The target is an HTH asnC-type domain-containing protein: MDDIDRNIIALLVEDARRSYGDIGSHVSLSAPSVKRRVDALRRSGAIEGFTAVLDHSAMGDATEALVELFYAPGTLLDEVAERLASHPQVVEAWSVTGDADAVARVRTHGNLELERLIMELQRDGSVVRTRTVVVLSRLVSRRN

The starting antibody Fv, numbered sequentially along each chain: VH: QVQLQESGPGLVKPSETLSLTCTVSGFSMSDLLWHWVRQAPGKGLEWLGVIRTSGETDYNTPFTSRLTISVDTSKNQFSLKLSSVTAADTAVYYCARRKKYALDHWGQGTLVTVSS VL: EIVLTQSPDFQSVTPKEKVTITCRASQSVNKWLHWYQQKPDQSPKLLIKHATTLHSGIPSRFSGSGSGTDFTLTINSLEAEDAATYYCQQSYFLPPTFGQGTKLEIK

Structure prediction before any mutation:
Amino acid sequence: MDDIDRNIIALLVEDARRSYGDIGSHVSLSAPSVKRRVDALRRSGAIEGFTAVLDHSAMGDATEALVELFYAPGTLLDEVAERLASHPQVVEAWSVTGDADAVARVRTHGNLELERLIMELQRDGSVVRTRTVVVLSRLVSRRN
Amino acid sequence: QVQLQESGPGLVKPSETLSLTCTVSGFSMSDLLWHWVRQAPGKGLEWLGVIRTSGETDYNTPFTSRLTISVDTSKNQFSLKLSSVTAADTAVYYCARRKKYALDHWGQGTLVTVSS
Amino acid sequence: EIVLTQSPDFQSVTPKEKVTITCRASQSVNKWLHWYQQKPDQSPKLLIKHATTLHSGIPSRFSGSGSGTDFTLTINSLEAEDAATYYCQQSYFLPPTFGQGTKLEIK
């Protein structure tokens, strides 16, 4: 990855909908040349993808929570990760230090869906206890 | 080759304890889950329980008072004890390995008959 | 406990025909549904894991589909060696449970 690629990435981080012509004017390349570099960055995995960033409250998703997960001894982390990933309500999950073994950030349409998800996560025997903290509002939110 | 082999008495008297051992060969027991499943003659499959190499177990509800599963990783073995047996416990008993939530390796099975 | 209901219980089929076996769960098991084959006097053998993934060494004439509550095992062009009892099994909830089985015979 060279300095031109880094500059292209910086412009895309600022606004991913920039045209390749616009990017090219900033980095002194033609639009086709920018496209080839972006395609190469995607193939290498330096750019993992592009997506819309949403206000989920405006989309009708009323509940966001952090669910702490406590594993049974001998639980296999790759199985827990795969099971968490199979639930679209689980937006992110982390293996953490401290009391809990993991924390999942979840988004649901309401409290009943949250309750069902929490109960389902405990029913394969791997997660033996949870502790849920409902997010009331976001105080700081930064994008990368 | 990866193999699981059940062993133990094929005949058990009513009210006594059924005891079976599964010997694992060709791979390590670490980081996997180990199951017991049975099948009464002419019937379907019935899950009995699971053990992790940590010793943590989960048992099917009807068996919680009678079933003990244990593991000995130094011998590459795990075991089943079912107490107070009746004729209803006559079945082929299978040990199985769980990987990625599926039972991907099964023992040959051993028939245990409960009869006086 | 999650009840898995297979259909049909029994089917007599002609070689080279397509065979479809269904499994319905009493509530969603997501993708955590597996299919096993048990030939007479043999232990069960894993065919399909996670609803759709063909297990290593299983012939490509076998395939699985579905998610949630409705699942299907398909055998494209049945062979004589496929005469067996087929079981679905869910692992989403403890206890894991099996369907009642579907016996296939060759006509």

All structures and binding effects described here are inferred by computation, not measured.

The first round makes heavy D31→Q + L33→K, where D31 grazes target L76 and L33 rests against it. The modelled interface deteriorates sharply, leaving no reliable pose. A charge beside the target's leucine is a plausible cause, although the two mutations are not separated.

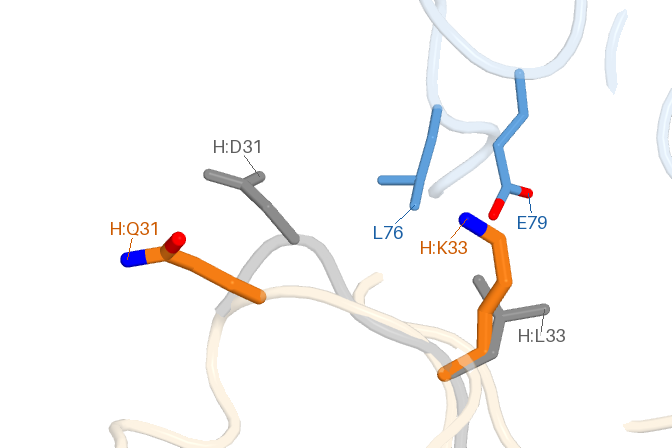
Heavy D31→Q + L33→K on the parent's pose near target L76 and E79, with old side chains gray, new ones orange and target residues blue. Only one of the repeated predictions is pictured each time, with dashes for its possible hydrogen bonds; the discussion ignores those that don't recur across predictions.

The second round pairs heavy D31→T + light N30→L, changing the marginal neighbour of target L76 and an asparagine that hydrogen-bonds to the backbone of target S86. The variant is predicted to bind far worse and cannot be placed with confidence. Leucine's side chain cannot supply that bond, which may contribute.

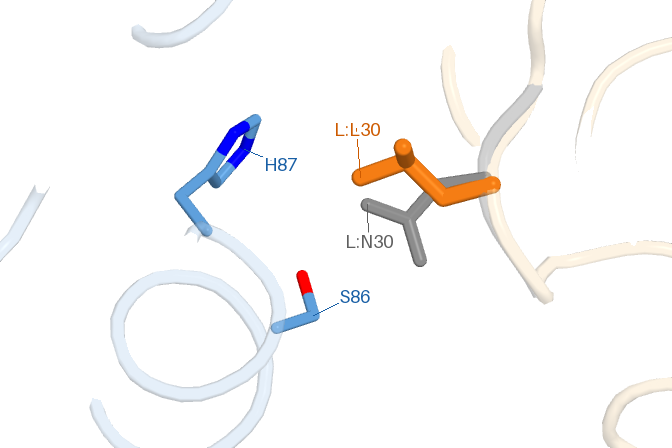
Light N30→L on the parent's pose, beside target S86 and H87.

In heavy S54→G + K99→D, the serine being replaced touches target P73 and bonds to its backbone, while the lysine just reaches target E79. Expected affinity falls steeply, and no dependable pose emerges. Glycine removes the bonding hydroxyl, and aspartate may be repelled by the target's glutamate.

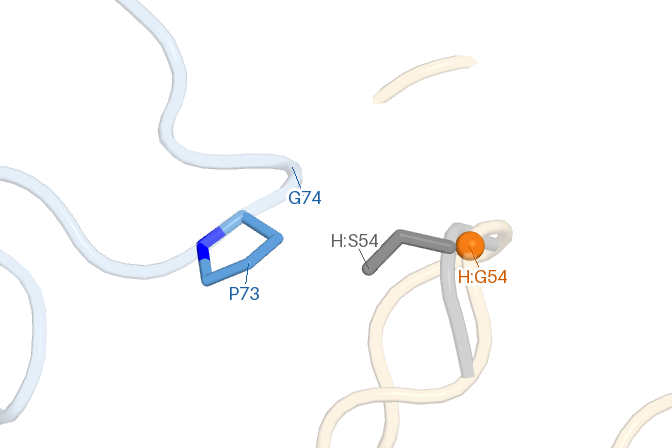
Heavy S54→G on the parent's pose, beside target P73 and G74.

Round four tries heavy R52→S + light L94→F. The arginine lies against target G74 and bonds to the G125 backbone; the leucine shares a backbone hydrogen bond with target R123 and contacts D124 and G125. Predicted binding is much worse, with the pose unresolved. Serine may be too short to reach these target loops.

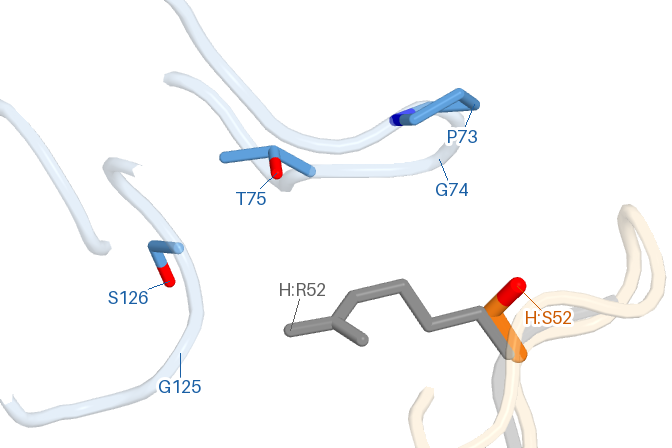
Heavy R52→S on the parent's pose, near target G74 and G125.

Next comes heavy Y101→R + light F93→Y. Heavy Y101 nestles among target E79, R83 and D124, hydrogen-bonding to both acids, and light F93 meets target E120 and R123. The modelled interface deteriorates severely, and no credible pose remains. Replacing an aromatic ring with a positive charge beside target R83 seems the likelier cause.

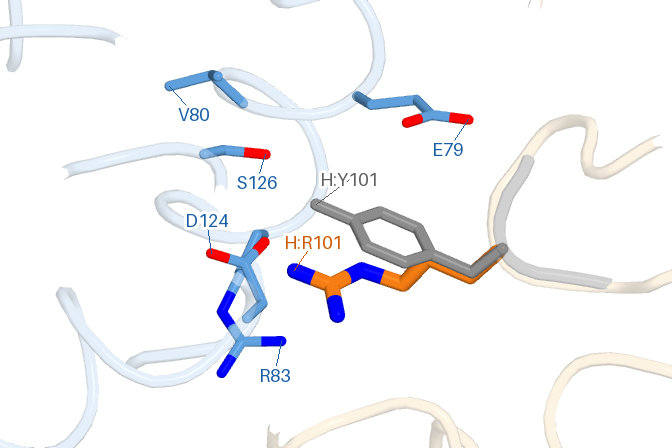
Heavy Y101→R on the parent's pose, among target E79, R83 and D124.

Round six introduces heavy D31→I + light W32→P. The aspartate skims target L76, whereas the tryptophan covers target E82, R83 and S86 and bonds to the last. The pair is expected to reduce affinity greatly and yields no trustworthy pose. Proline probably forfeits this broad helix contact and may distort CDR-L1.

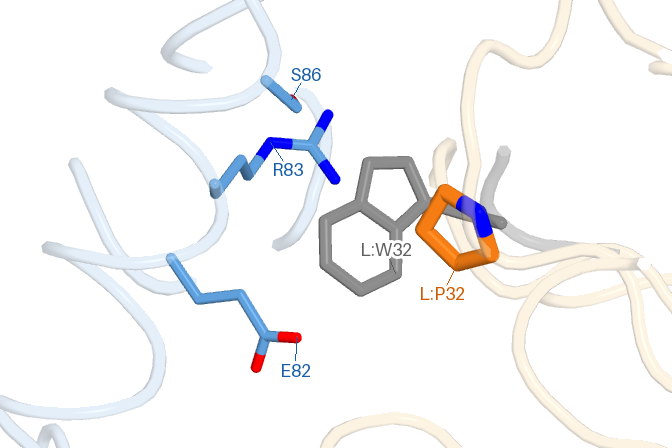
Light W32→P on the parent's pose, against target E82, R83 and S86.

Light Y92→D + L94→F follows. The tyrosine lies against target R83 and H87, bonding to both and to E120, while the leucine holds target R123 to G125. Predicted binding is essentially unchanged, so the starting design remains the parent. Light D92 forms salt bridges with target R83 and R123, light F94 keeps its backbone bond, and light H50 gains a bond to target E82. Lost polar contacts with target P73, D78 and S86 may offset these gains. Since light F94 is tolerated here, suspicion in round four falls mainly on heavy R52→S.

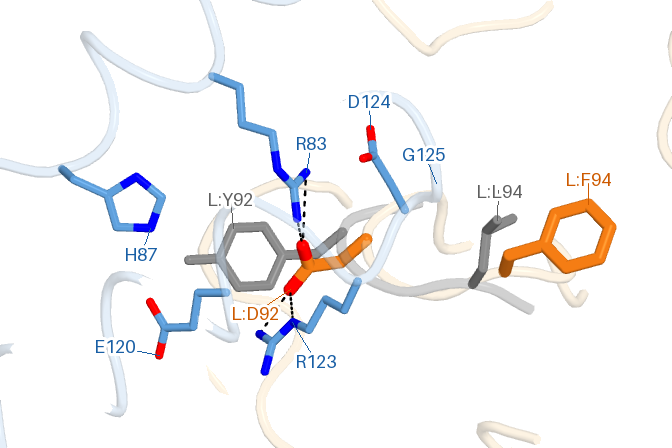
Light Y92→D + L94→F with target R83, H87, R123 and D124.

Round eight makes heavy E56→N + K100→S. The glutamate touches target P73; the lysine pairs with target D78 and bonds through its backbone to target E79. The modelled interface improves, and this variant becomes the parent. Heavy N56 still meets the proline, while heavy S100 retains the backbone bond and adds a hydrogen bond to target E82. The salt bridge to target D78 disappears, as does that between light K31 and target E82. A short hydroxyl may suit this helix better than a flexible lysine, though either mutation could carry the gain.

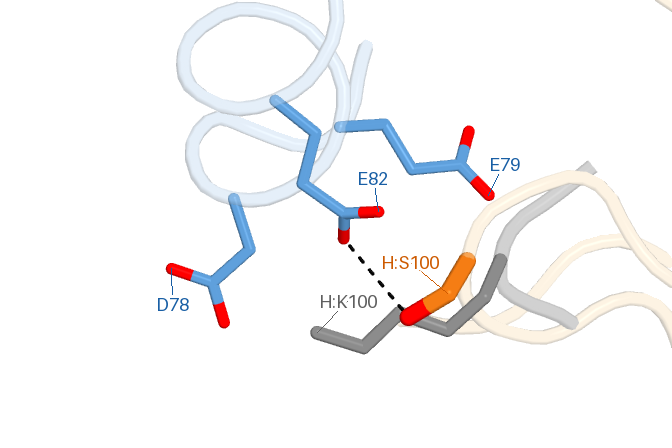
Heavy K100→S beside target D78, E79 and E82.

On this parent, heavy R52→Q + light Y92→N alters the arginine against target G74 and the tyrosine contacting target R83, H87 and E120. The variant is predicted to bind far worse. Heavy Q52 bonds to the target G74 backbone and light N92 to target R83, but light L94 loses its backbone bond to target R123. Asparagine offers neither tyrosine's packing nor aspartate's charge, which may loosen CDR-L3.

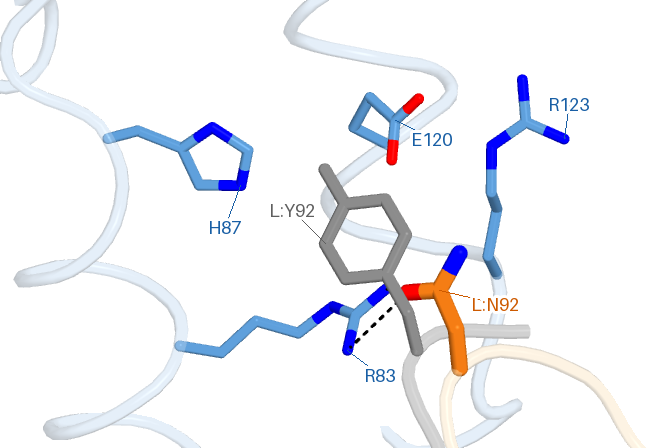
Light Y92→N with target R83, H87, E120 and R123.

Round ten replaces the same residues, with the same original contacts, through heavy R52→S + light Y92→N. Expected affinity again drops heavily, this time without a reliable pose. Both rounds remove the arginine and install the asparagine, so the blame cannot be apportioned.

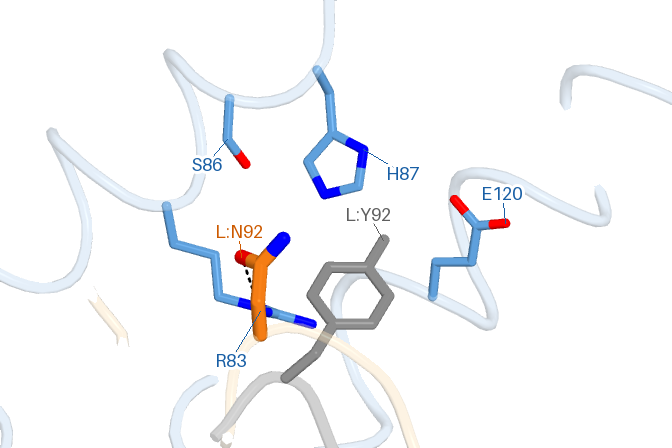
Light Y92→N with target R83, S86, H87 and E120.

Heavy D31→G + light Y92→D revisits the slight contact with target L76 and the tyrosine against target R83 and H87. The combination is expected to enhance affinity and is carried forward. Heavy G31 stays peripheral, whereas light D92 bridges target R83 and R123, keeps its backbone bond to R83 and adds one to target D124. The light S28 backbone also bonds to target R123. An acid between two arginines is an attractive explanation, but it brings no net gain in round seven, so the accompanying mutations probably matter.

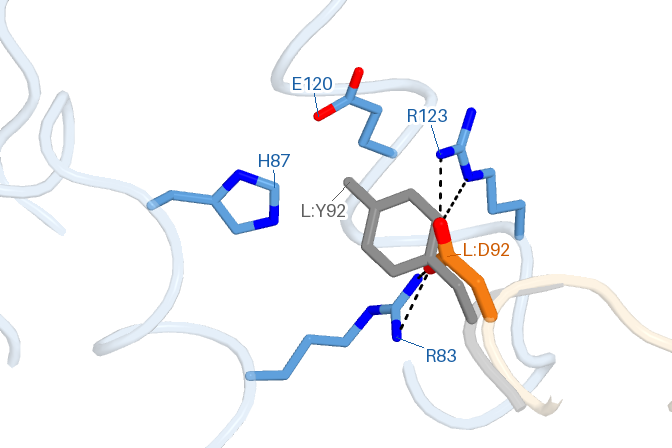
Light Y92→D among target R83, H87, E120 and R123.

Round twelve tests heavy R52→H + K99→N, at residues that respectively contact target G74 and brush target E79. The modelled interface deteriorates. Both contacts persist, and heavy N56 even gains a bond to the target P73 backbone, so the contacts do not explain the decline.

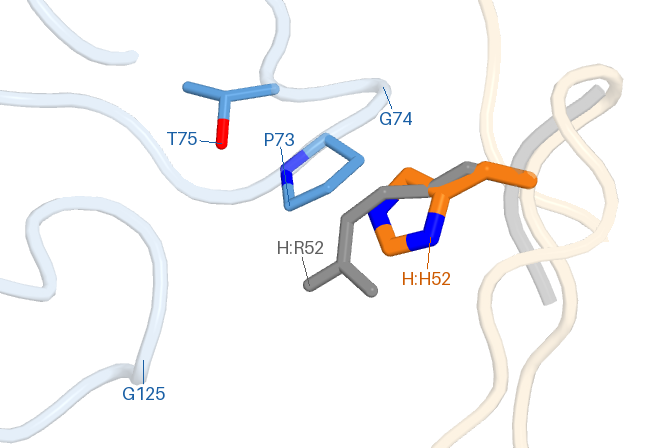
Heavy R52→H near target P73, G74 and G125.

Light S28→A + F93→Y changes two neighbours of target R123, the serine bonding through its backbone and the phenylalanine lying alongside. Predicted binding holds about level, and the parent is retained. Alanine preserves the backbone bond, which needs no particular side chain, and tyrosine adds a hydrogen bond to the same arginine without evident benefit.

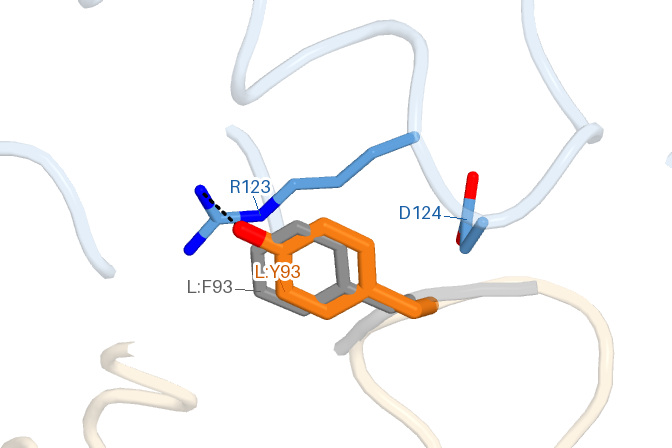
Light F93→Y beside target R123 and D124.

In heavy L32→D + light S91→R, both original residues make only glancing contact, the leucine with target L76 and the serine with target R83 and D124. The mutations are expected to reduce affinity drastically, and the pose becomes uncertain. The new arginine may crowd and repel target R83, while aspartate may be ill suited to a leucine's surroundings.

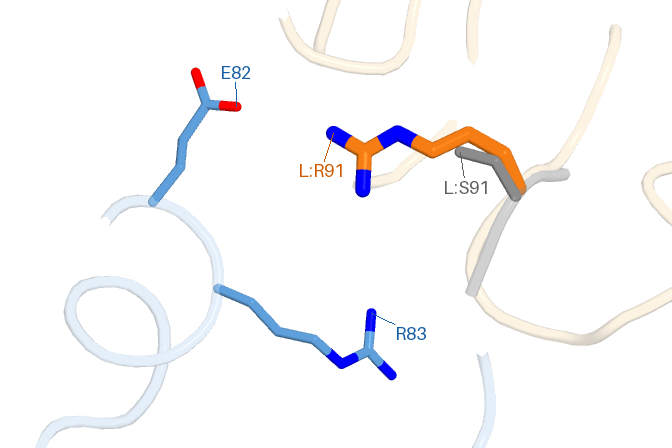
Light S91→R near target E82 and R83.

Round fifteen combines heavy S54→L + light D92→E, replacing the serine bonded to target P73 and the aspartate bridging target R83 and R123. This variant is predicted to bind worse. Light E92 keeps both salt bridges, but heavy L54 trades the hydrogen bond for contact with target G74, and light S28 releases target R123. The missing hydroxyl or the longer acid could be responsible.

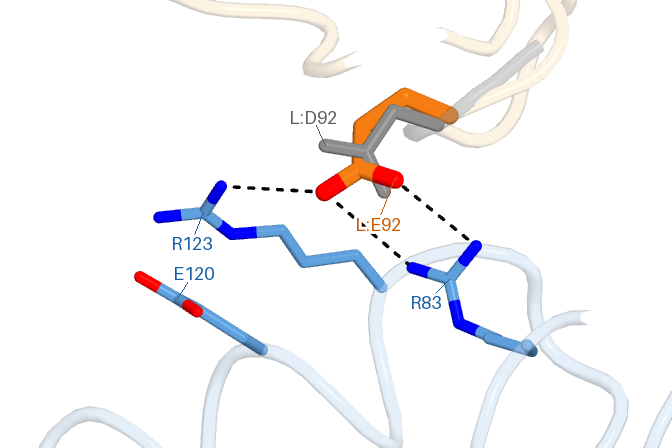
Light D92→E with target R83, E120 and R123.

Heavy L32→Y + light F93→S changes a leucine grazing target L76 and the ring against target R123. The modelled interface improves, and both mutations are kept. Heavy Y32 remains marginal, light S93 scarcely reaches target R123 and D124, and the light S28 bond is lost, so the contacts offer no clear reason for the gain.

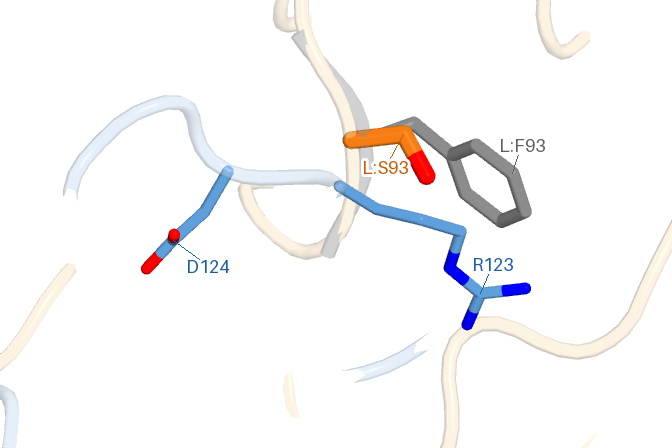
Light F93→S beside target R123 and D124.

The best design therefore carries heavy D31→G + L32→Y + E56→N + K100→S and light Y92→D + F93→S. It is predicted to bind far better than the starting design, with moderate confidence in its modelled interface.

Its sequence is: VH: QVQLQESGPGLVKPSETLSLTCTVSGFSMSGYLWHWVRQAPGKGLEWLGVIRTSGNTDYNTPFTSRLTISVDTSKNQFSLKLSSVTAADTAVYYCARRKSYALDHWGQGTLVTVSS VL: EIVLTQSPDFQSVTPKEKVTITCRASQSVNKWLHWYQQKPDQSPKLLIKHATTLHSGIPSRFSGSGSGTDFTLTINSLEAEDAATYYCQQSDSLPPTFGQGTKLEIK

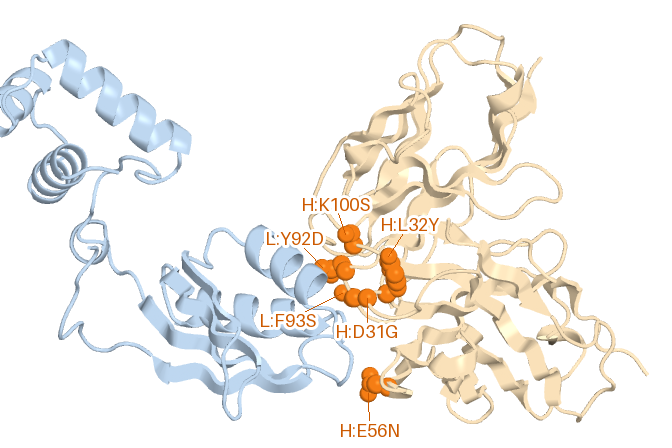
The final complex, with the target pale blue, the binder pale orange and side chains that differ from the start as orange spheres.

Against this target, the predictions favor aromatic residues at heavy 101 and light 32, covering the target helix from E79 to R83. Around them, heavy R98 pairs with target E79, and a small hydroxyl at heavy 100 bonds to target E82. A short acid at light 92 complements target R83 and R123, while light L94 holds the adjoining target loop through a backbone bond and packing. Along target P73 to L76, the preferred set is hydrophobic heavy L33, long heavy R52 and small, polar heavy S54 and N56. Light 93 needs no aromatic ring.

Because every mutation is tested with a partner, the cautions are inferences too. The predictions discourage new charges at heavy 32, 33 and 101 or light 91, proline at light 32, asparagine at light 92, and replacement of heavy R52 or S54.